The starting design is a helical minibinder of 65 residues that lays its first helix across the target, a polyketide cyclase from Actinomycetes. All structures here are models, and every change in binding comes from prediction rather than measurement.

Target sequence: MAHTFTSAVVPATADAVWRAVRPFDGLGGWHPAIDTCVLKEGGPTTVGSLRQLRFADGLTVVTERLTALDDTARTFTYELVEHPFPVRRSVSTLRVTPVTDTGEAFVEWWADSVEEAADSAGAQALVRELYGSGLAALRQRFAPARDTLTG

Starting binder sequence: MSPQERKDKRLIVRLMIILALLKAGVSKKDSNTVAQAHPDGDYDFVIDVLEAIGADPELISQVRI

The predicted pose of the binder on its target:
């Protein structure tokens, strides 16, 4: 059993960030390593929905199922269904929490997995990089324009 | 190492390189070219890529794949 955790502060409200990440088929619109993200079953916020991802390498295809979504807690959970990675099970959660002091958003993205023994460290490093790069892209997406405070 | 272990490692190495280069602002096309330049797909190549883009030496040392 492995646990891989990432987090970032994004310079936008929790509601703005949640609106950007909550559509299950929306990952390709904000994660730079995801070329396409399409629903195979269900809807963008419907528990039980199935998404298919194609990675930026044009080769790696992953299918994932939305298992929980809570708009009040601003969190969703999904699991790997079909994938080429050396894992038996993987469950991932993304959560958006307001930083009340600054009005910014604290975004957490983590995975709990049962990994194949041969390269557990490599698989965990990949997940860490995948989620970390997505969070970095969210920070950049919501970064303030350089001169907005002077105008 | 077994053929499956090598296949798994090659997949992991390819995606890690693409992720690192995209984060550093390298185009998708160039990131893919670099990721496929090393056919055996070992983790030494990940370190070479991180060094080439000037990643923090402490972060490079933490790539313990």
């Amino acid at each position: 059993m492995a646990h891989t955790f990432t987090s970032a502060v994004v310079p936008a409200t929790a509601d703005a960030v949640w609106r950007a990440v909550r559509p299950f088929d929306g990952l390709g619109g904000w994660h730079p390593a995801i070329d396409t993200c399409v629903l195979k079953e269900g809807g963008p916020t419907t528990v039980g929905s199935l998404r298919q991802l194609r990675f930026a390498d044009g080769l790696t295809v992953v299918t994932e199922r939305l298992t929980a979504l809570d708009d009040t807690a601003r969190t969703f959970t999904y699991e790997l269904v079909e994938h080429p990675f050396p894992v038996r099970r993987s469950v991932s959660t993304l959560r958006v929490t307001p930083v009340t002091d600054t009005g910014e958003a604290f975004v957490e993205w983590w995975a709990d997995s049962v990994e194949e023994a041969a390269d557990s460290a490599g698989a965990q490093a990949l997940v860490r990089e995948l989620y970390g790069s997505g969070l970095a892209a969210l920070r950049q997406r919501f970064a303030p324009a350089r001169d907005t405070l002077t105008g | 190492m077994s053929p499956q272990e090598r296949k798994d490692k090659r997949l992991i190495v390819r995606l890690m390189i693409i992720l690192a280069l995209l984060k550093a602002g390298v185009s998708k096309k160039d990131s893919n070219t670099v990721a496929q330049a090393h056919p055996d797909g070992d983790y030494d190549f990940v370190i070479d890529v991180l060094e080439a883009i000037g990643a923090d030496p402490e972060l490079i040392s933490q790539v313990r794949i």

On helix 1, binder L11, I12, L15, M16, L19 and L22 cover a largely nonpolar target surface that includes A33, F55, F85 and L126. Binder R14 forms a salt bridge with target D57, while helix 2 meets the target loop around A56. Each step makes replacements in the working design, the best binder so far, and is compared with it.

Step 1 is E5D+D8H+Y43H+I65T. Binder E5 rests on target A118, D8 rests on target P86, and Y43 hydrogen-bonds to target D119; I65 has no stable contact. Predicted binding of this mutant is diminished, and it is dropped. H8 still meets P86, but H43 loses the hydrogen bond and D5 sits near the like-charged D119. Either change could contribute.

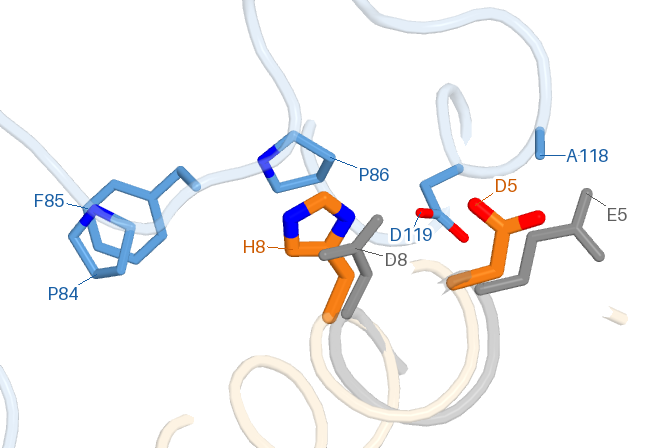
Binder D8H and E5D near target P86, A118 and D119, with old side chains gray, new ones orange and target residues blue. The close-ups each come from a single predicted structure, whose polar contacts are dashed; some don't hold up in repeat predictions, and the text doesn't count them.

Step 2, E5W+D8S+L11M+Y43K, revisits three of those positions and adds L11, which lies against target T60, P84 and F85. The computed effect is inconsequential, so the working design stands. M11 keeps the leucine's partners, while S8 only grazes the target. K43 loses the bond to target D119 and W5 forms one, so gains and losses may cancel.

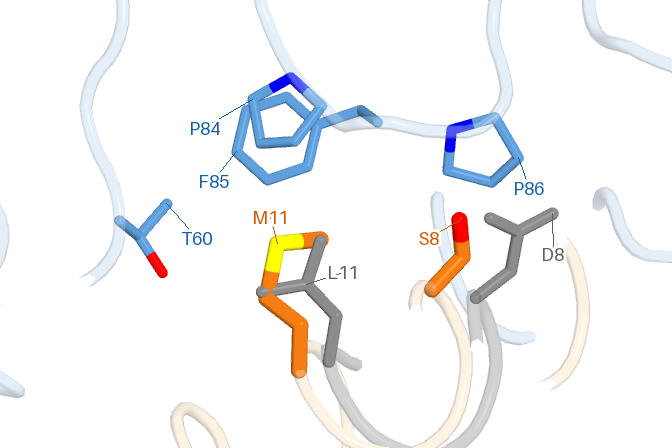
Binder L11M and D8S beside target T60, P84, F85 and P86.

Step 3 is E5L+L19D+L22R+Y43D. Besides the E5 and Y43 contacts, it alters L19, which covers target A33, E129 and L130, and L22, which also meets A33. With these in place, the binder is predicted to fall far short of the working design, and the model cannot place it reliably. Charging two nonpolar contact positions is a plausible cause, particularly with D19 facing the acidic target E129.

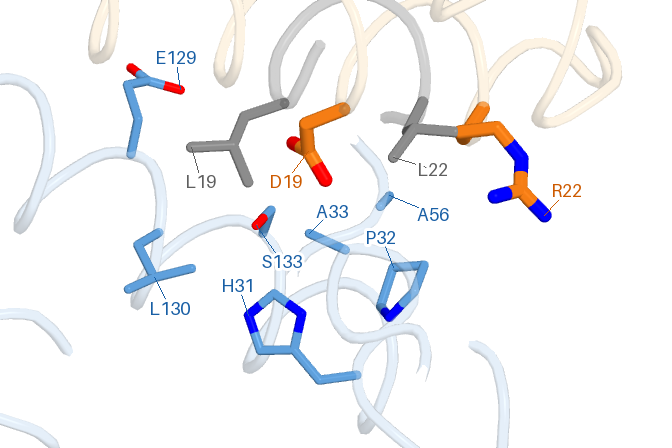
Binder L19D and L22R, overlaid on the earlier design's pose, near target A33, E129 and L130.

Step 4 is K28V, on helix 2, where the lysine forms a salt bridge with target D35 and leans on target A56. The interface is predicted to become stronger, and V28 is carried forward. The valine only brushes target P32 and A56, but elsewhere binder K9 pairs with target D119, I12 reaches target P86 and I18 reaches A56. The gain may come from better seating of helix 1, with the exposed salt bridge having been worth little.

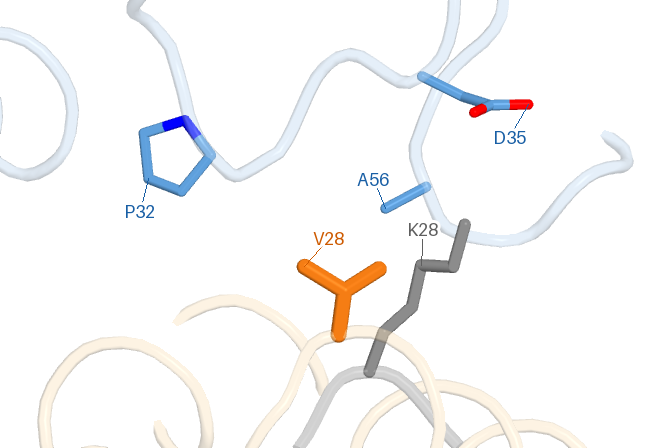
Binder K28V beside target P32, D35 and A56.

Step 5, D8Y, removes an aspartate that touches target P86 and now lies near the like-charged target D119. Predicted binding strength is lower than for the working design, which is retained. Y8 packs against target F85 and P86, but binder K9 loses its salt bridge to D119, which may outweigh the added packing.

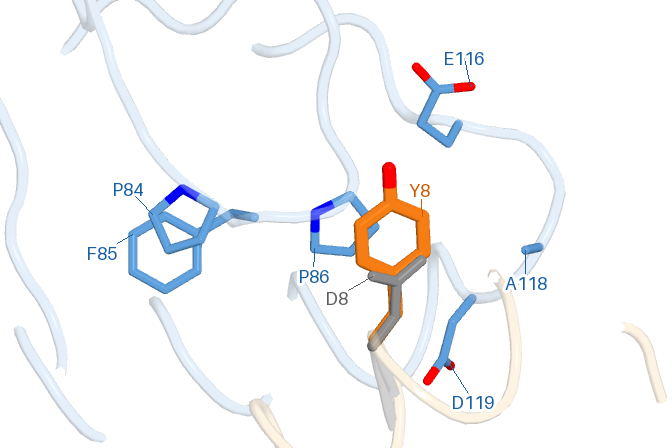
Binder D8Y near target F85, P86 and D119.

Step 6 is D8Y+I18M+N32Q. Binder D8 sits on target P86 as before, I18 touches target A56 and D57, and N32 touches D57. Carrying these replacements, the modelled complex appears more stable, and all three enter the working design. Y8 again covers target F85 and P86, and M18 extends to target A33. Q32 hydrogen-bonds to the A56 backbone and lies along target D57 and G58, while binder Q36 gains target L59. Since D8Y alone is unfavorable, the benefit probably involves the longer reach of M18, Q32 or both.

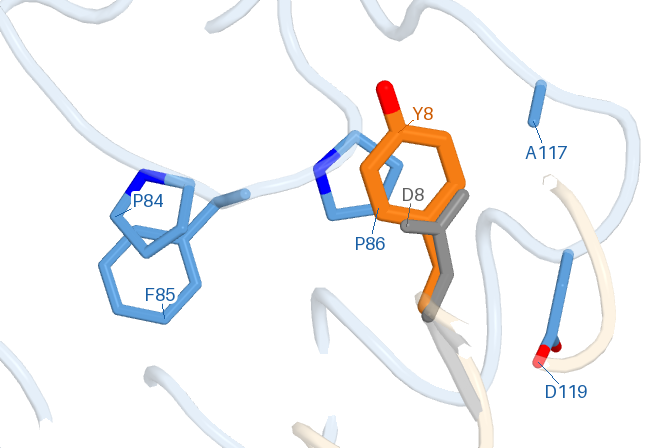
Binder D8Y with target P84, F85, P86 and D119.

Step 7 is L11Y+I12V+L15Q+Q32M. Binder L11 contacts target P84 and F85, I12 contacts target G122, A123 and L126, and L15 nestles among target F55, D57, T60, F85 and L126; Q32 holds its backbone bond. Predicted binding is greatly diminished, and the mutant is discarded. Q15 hydrogen-bonds to D57 and T60 but leaves both phenylalanines. Y11 loses F85, V12 loses A123 and M32 loses the backbone bond. The new polar contacts apparently cannot repay these combined losses.

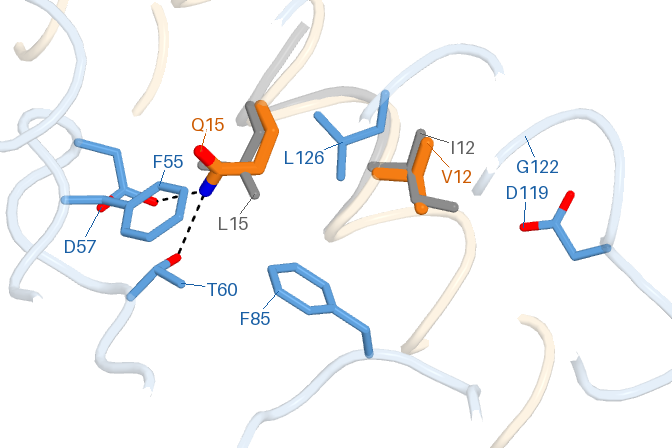
Binder L15Q and I12V among target F55, D57, T60, F85, G122 and L126.

Step 8 is K9F+H38F+A52G. Binder K9 now only skims target D119, and H38 and A52 make no lasting contact. The predicted effect is negligible, and none is adopted. The new residues all stay off the target, consistent with positions outside the interface.

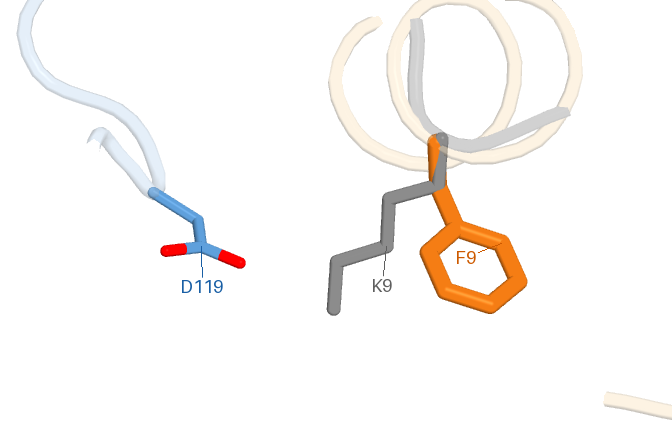
Binder K9F near target D119.

Step 9, S31V, replaces a helix 2 serine that has no persistent target contact. With V31 in place, the binder is predicted to underperform the working design by a wide margin, and the serine stays. V31 hardly reaches target A56 and D57, yet its surroundings shift. Binder L15 loses D57, and binder Q36 loses both its bond to the D57 backbone and its contact with target L59. New contacts also form, including binder Q32 to target D35, so the size of the loss is not well explained.

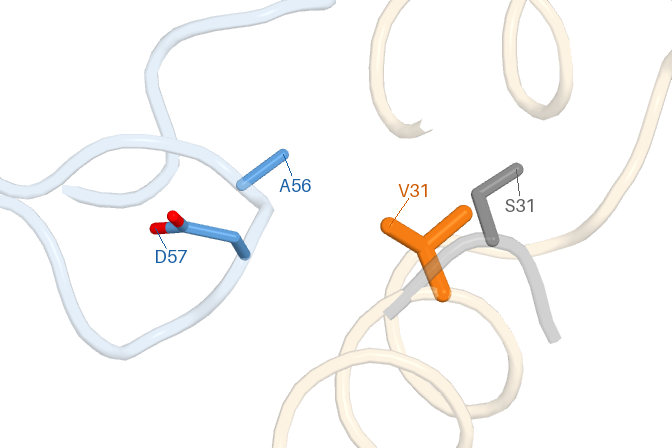
Binder S31V beside target A56 and D57.

Step 10 is L11F+M16N+M18Y+Q36I. Binder L11 meets target P84 and F85, M16 meets target L126 and E129, M18 meets target A33, A56 and D57, and Q36 bonds to the D57 backbone and touches target L59. The interface is expected to become much weaker, and the variant is set aside. No dependable bound arrangement emerges. Crowding by two rings, a polar residue at 16 and the removal of the Q36 amide are all possible causes.

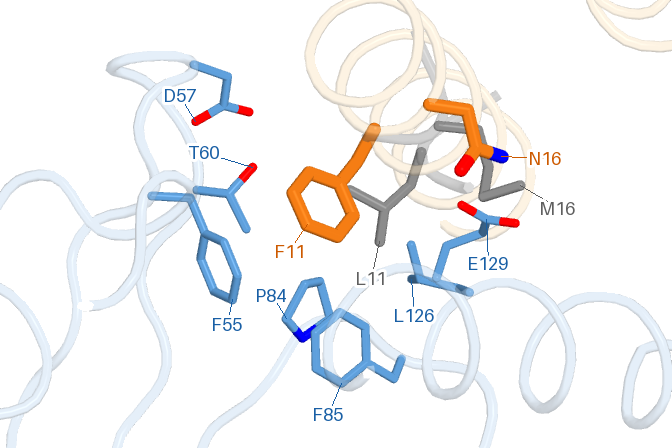
Binder L11F and M16N near target P84, F85, L126 and E129.

Step 11, L22K, changes a leucine resting on target A33. Predicted binding strength is far lower than for the working design, so the leucine remains. K22 contacts target P32 instead, and binder Q36 loses its backbone bond. The small nonpolar patch at A33 probably suits leucine better than a long, charged side chain.

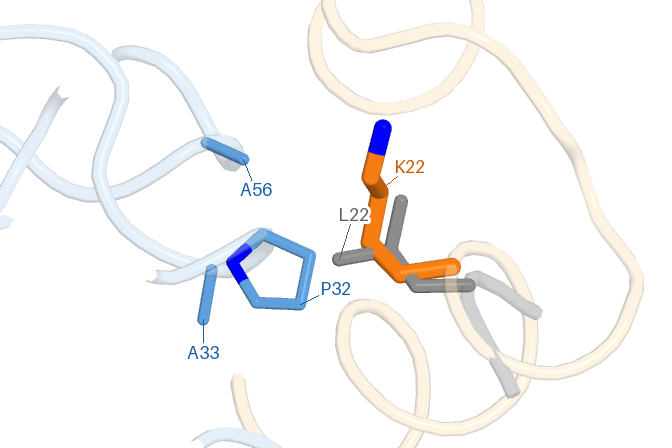
Binder L22K beside target P32, A33 and A56.

Step 12 is K9L+L15A+A35S. Binder K9 and A35 make only glancing contact with target D119 and D57, respectively, whereas L15 fills the space among target F55, F85 and L126. The complex carrying these changes is predicted to be much less stable, and it is not pursued. Its binding position is uncertain. A cavity left by alanine at 15 is the likeliest cause, although that replacement is not tested alone.

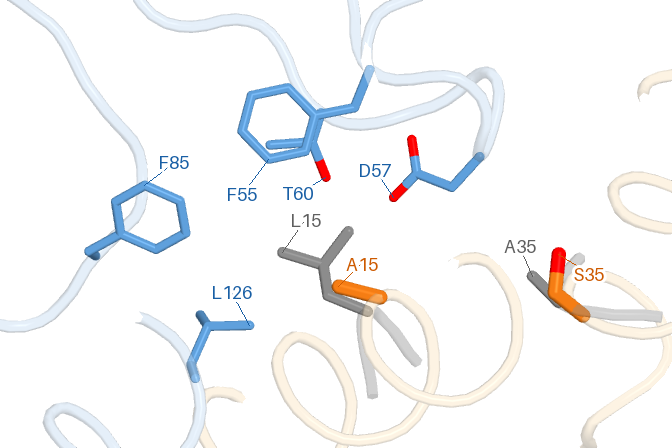
Binder L15A and A35S near target F55, D57, F85 and L126.

Step 13 is L15I+M16K+H38Y, altering the central L15, the M16 that lies on target L126 and E129, and the non-contacting H38. Predicted binding is diminished, leaving the working design unchanged. I15 retains target F55, F85 and L126 but loses target D57 and T60. K16 scarcely reaches L126 or E129 and forms no salt bridge, and Y38 stays clear. Thinner packing at 15 and 16 may account for the decline.

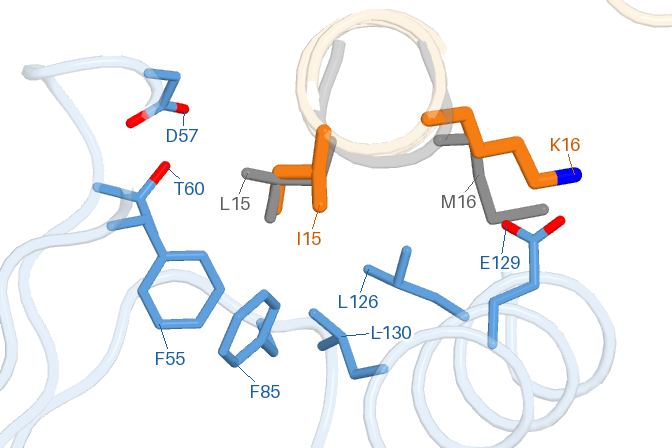
Binder L15I and M16K near target F55, F85, L126 and E129.

Step 14 is M16F+S31V+H38F+P39K. Binder M16 lies on target L126 and E129, P39 just brushes target L59, and S31 and H38 have no stable contact. The computed effect is beneficial, and all four are carried forward. F16 spreads across target A125, L126 and E129, and K39 lies against L59. Binder Q32 trades its backbone bond for one to target D35, while V31 makes little contact and F38 none. Added packing at 16 and 39 is a reasonable explanation, though neither is isolated. S31V, very costly alone, is accommodated in this combination.

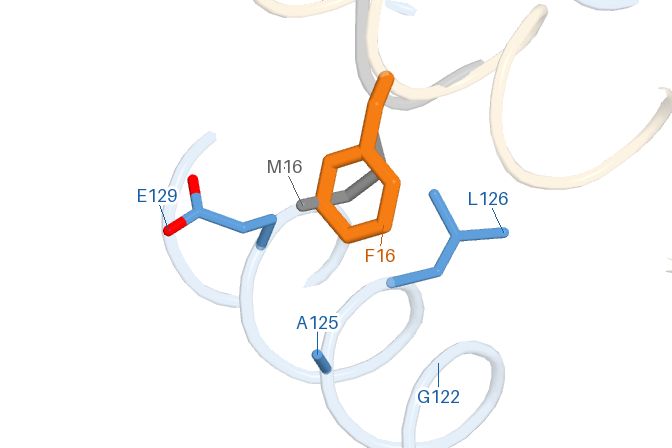
Binder M16F against target G122, A125, L126 and E129.

Step 15 is F16Y+K23R+V28L. Binder F16 covers target A125, L126 and E129, V28 touches target A56, and K23 has no regular partner. With these in place, the binder is predicted to match the working design, which is kept. Y16 preserves the packing and hydrogen-bonds to the L126 backbone, R23 forms a salt bridge with E129, and L28 reaches target D35. The added polar bonds may only just repay the cost of displacing water.

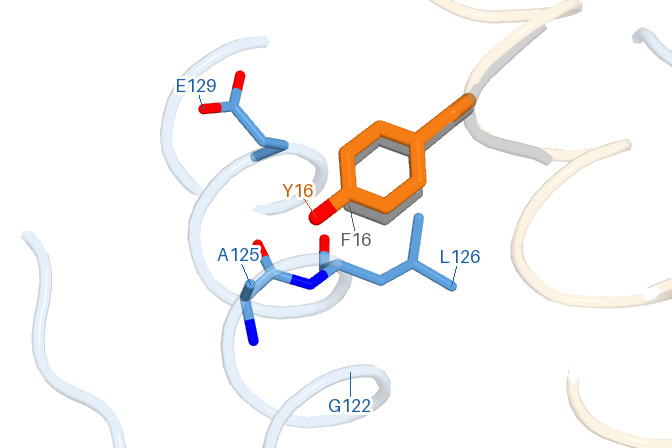
Binder F16Y against target A125, L126 and E129.

Step 16 is L15Y+L22F+V28A. Binder L15 now contacts target T60, F85 and L126, L22 contacts target A33 and A56, and V28 contacts A56. The modelled interface becomes much weaker, and the variant is dropped. Y15 keeps its neighbors and hydrogen-bonds to T60, but F22 shifts to target P32 and A28 nearly loses touch. Binder Y8, I12 and Q32 also give up contacts, suggesting that the larger rings unseat the binder.

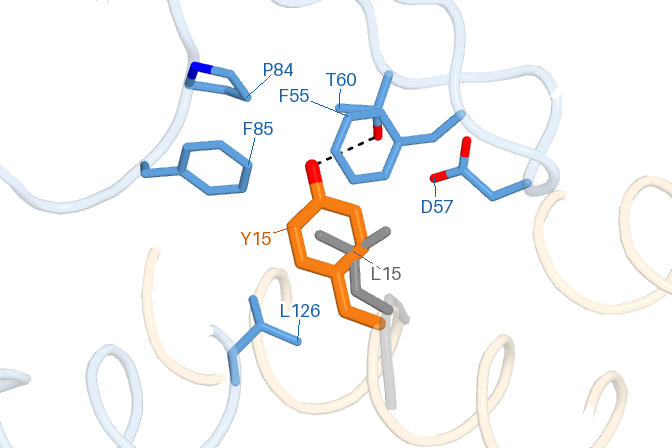
Binder L15Y among target F55, T60, F85 and L126.

Step 17, Y8D, restores the original residue in place of the tyrosine on target F85 and P86. Predicted binding strength is level with the working design, so Y8 stays. D8 touches only P86, indicating that the ring's extra contact contributes little here.

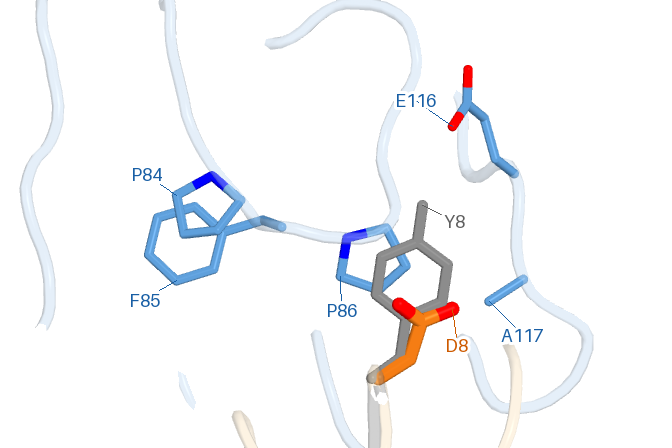
Binder Y8D beside target P84, F85 and P86.

Step 18, R14Y, replaces the arginine that forms a salt bridge with target D57, hydrogen-bonds to target T60 and lies along target L59. Carrying Y14, the modelled complex appears far less stable, and R14 is retained. The tyrosine touches and hydrogen-bonds to D57, but the charge pairing and the L59 and T60 contacts disappear. A neutral hydroxyl seems a poor substitute for a guanidinium group here.

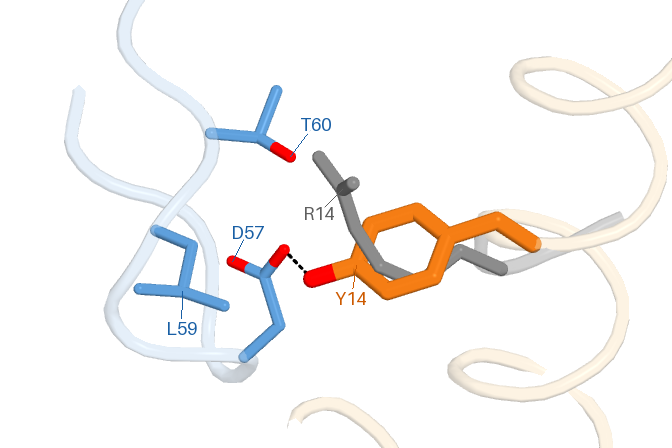
Binder R14Y beside target D57, L59 and T60.

The best design is the product of step 14, which differs from the start by D8Y+M16F+I18M+K28V+S31V+N32Q+H38F+P39K. It is predicted to bind far better than the starting design, with a confidently modelled interface.

Final binder sequence: MSPQERKYKRLIVRLFIMLALLKAGVSVKDVQTVAQAFKDGDYDFVIDVLEAIGADPELISQVRI

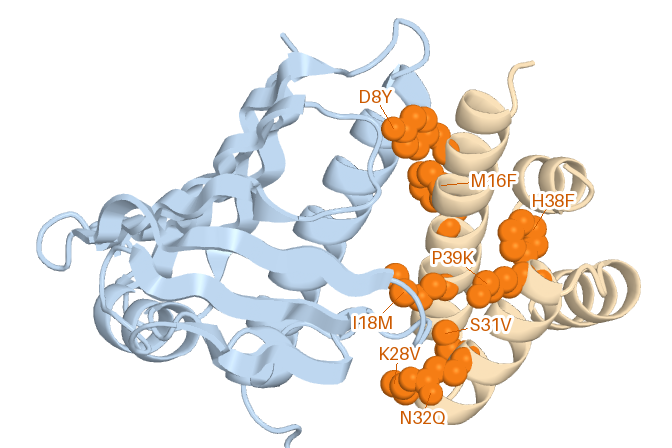
The final complex, with the target pale blue, the binder pale orange and side chains that differ from the start as orange spheres.

Against this target, the predictions favor a nonpolar face on binder helix 1, anchored by arginine at 14 against target D57 and T60. Single replacements support both that arginine and leucine at 22, over target A33. Evidence from combined replacements favors leucine at 15, between target F85 and L126, where smaller, polar, β-branched and aromatic alternatives all occur in poorer variants. It also favors aliphatic residues at 11, 12 and 19, methionine at 18 along target F55 to D57, and phenylalanine or tyrosine at 16 against the target helix bearing L126.

On binder helix 2, the predictions prefer valine to lysine at 28, and the best design uses Q32 and K39 to reach target D35 and L59. Binder positions 8 and 31 depend on context, and 38 lies off the interface. The changes to avoid are charge at 19 or 22, loss of the arginine at 14, and trading close nonpolar packing for extra hydrogen bonds.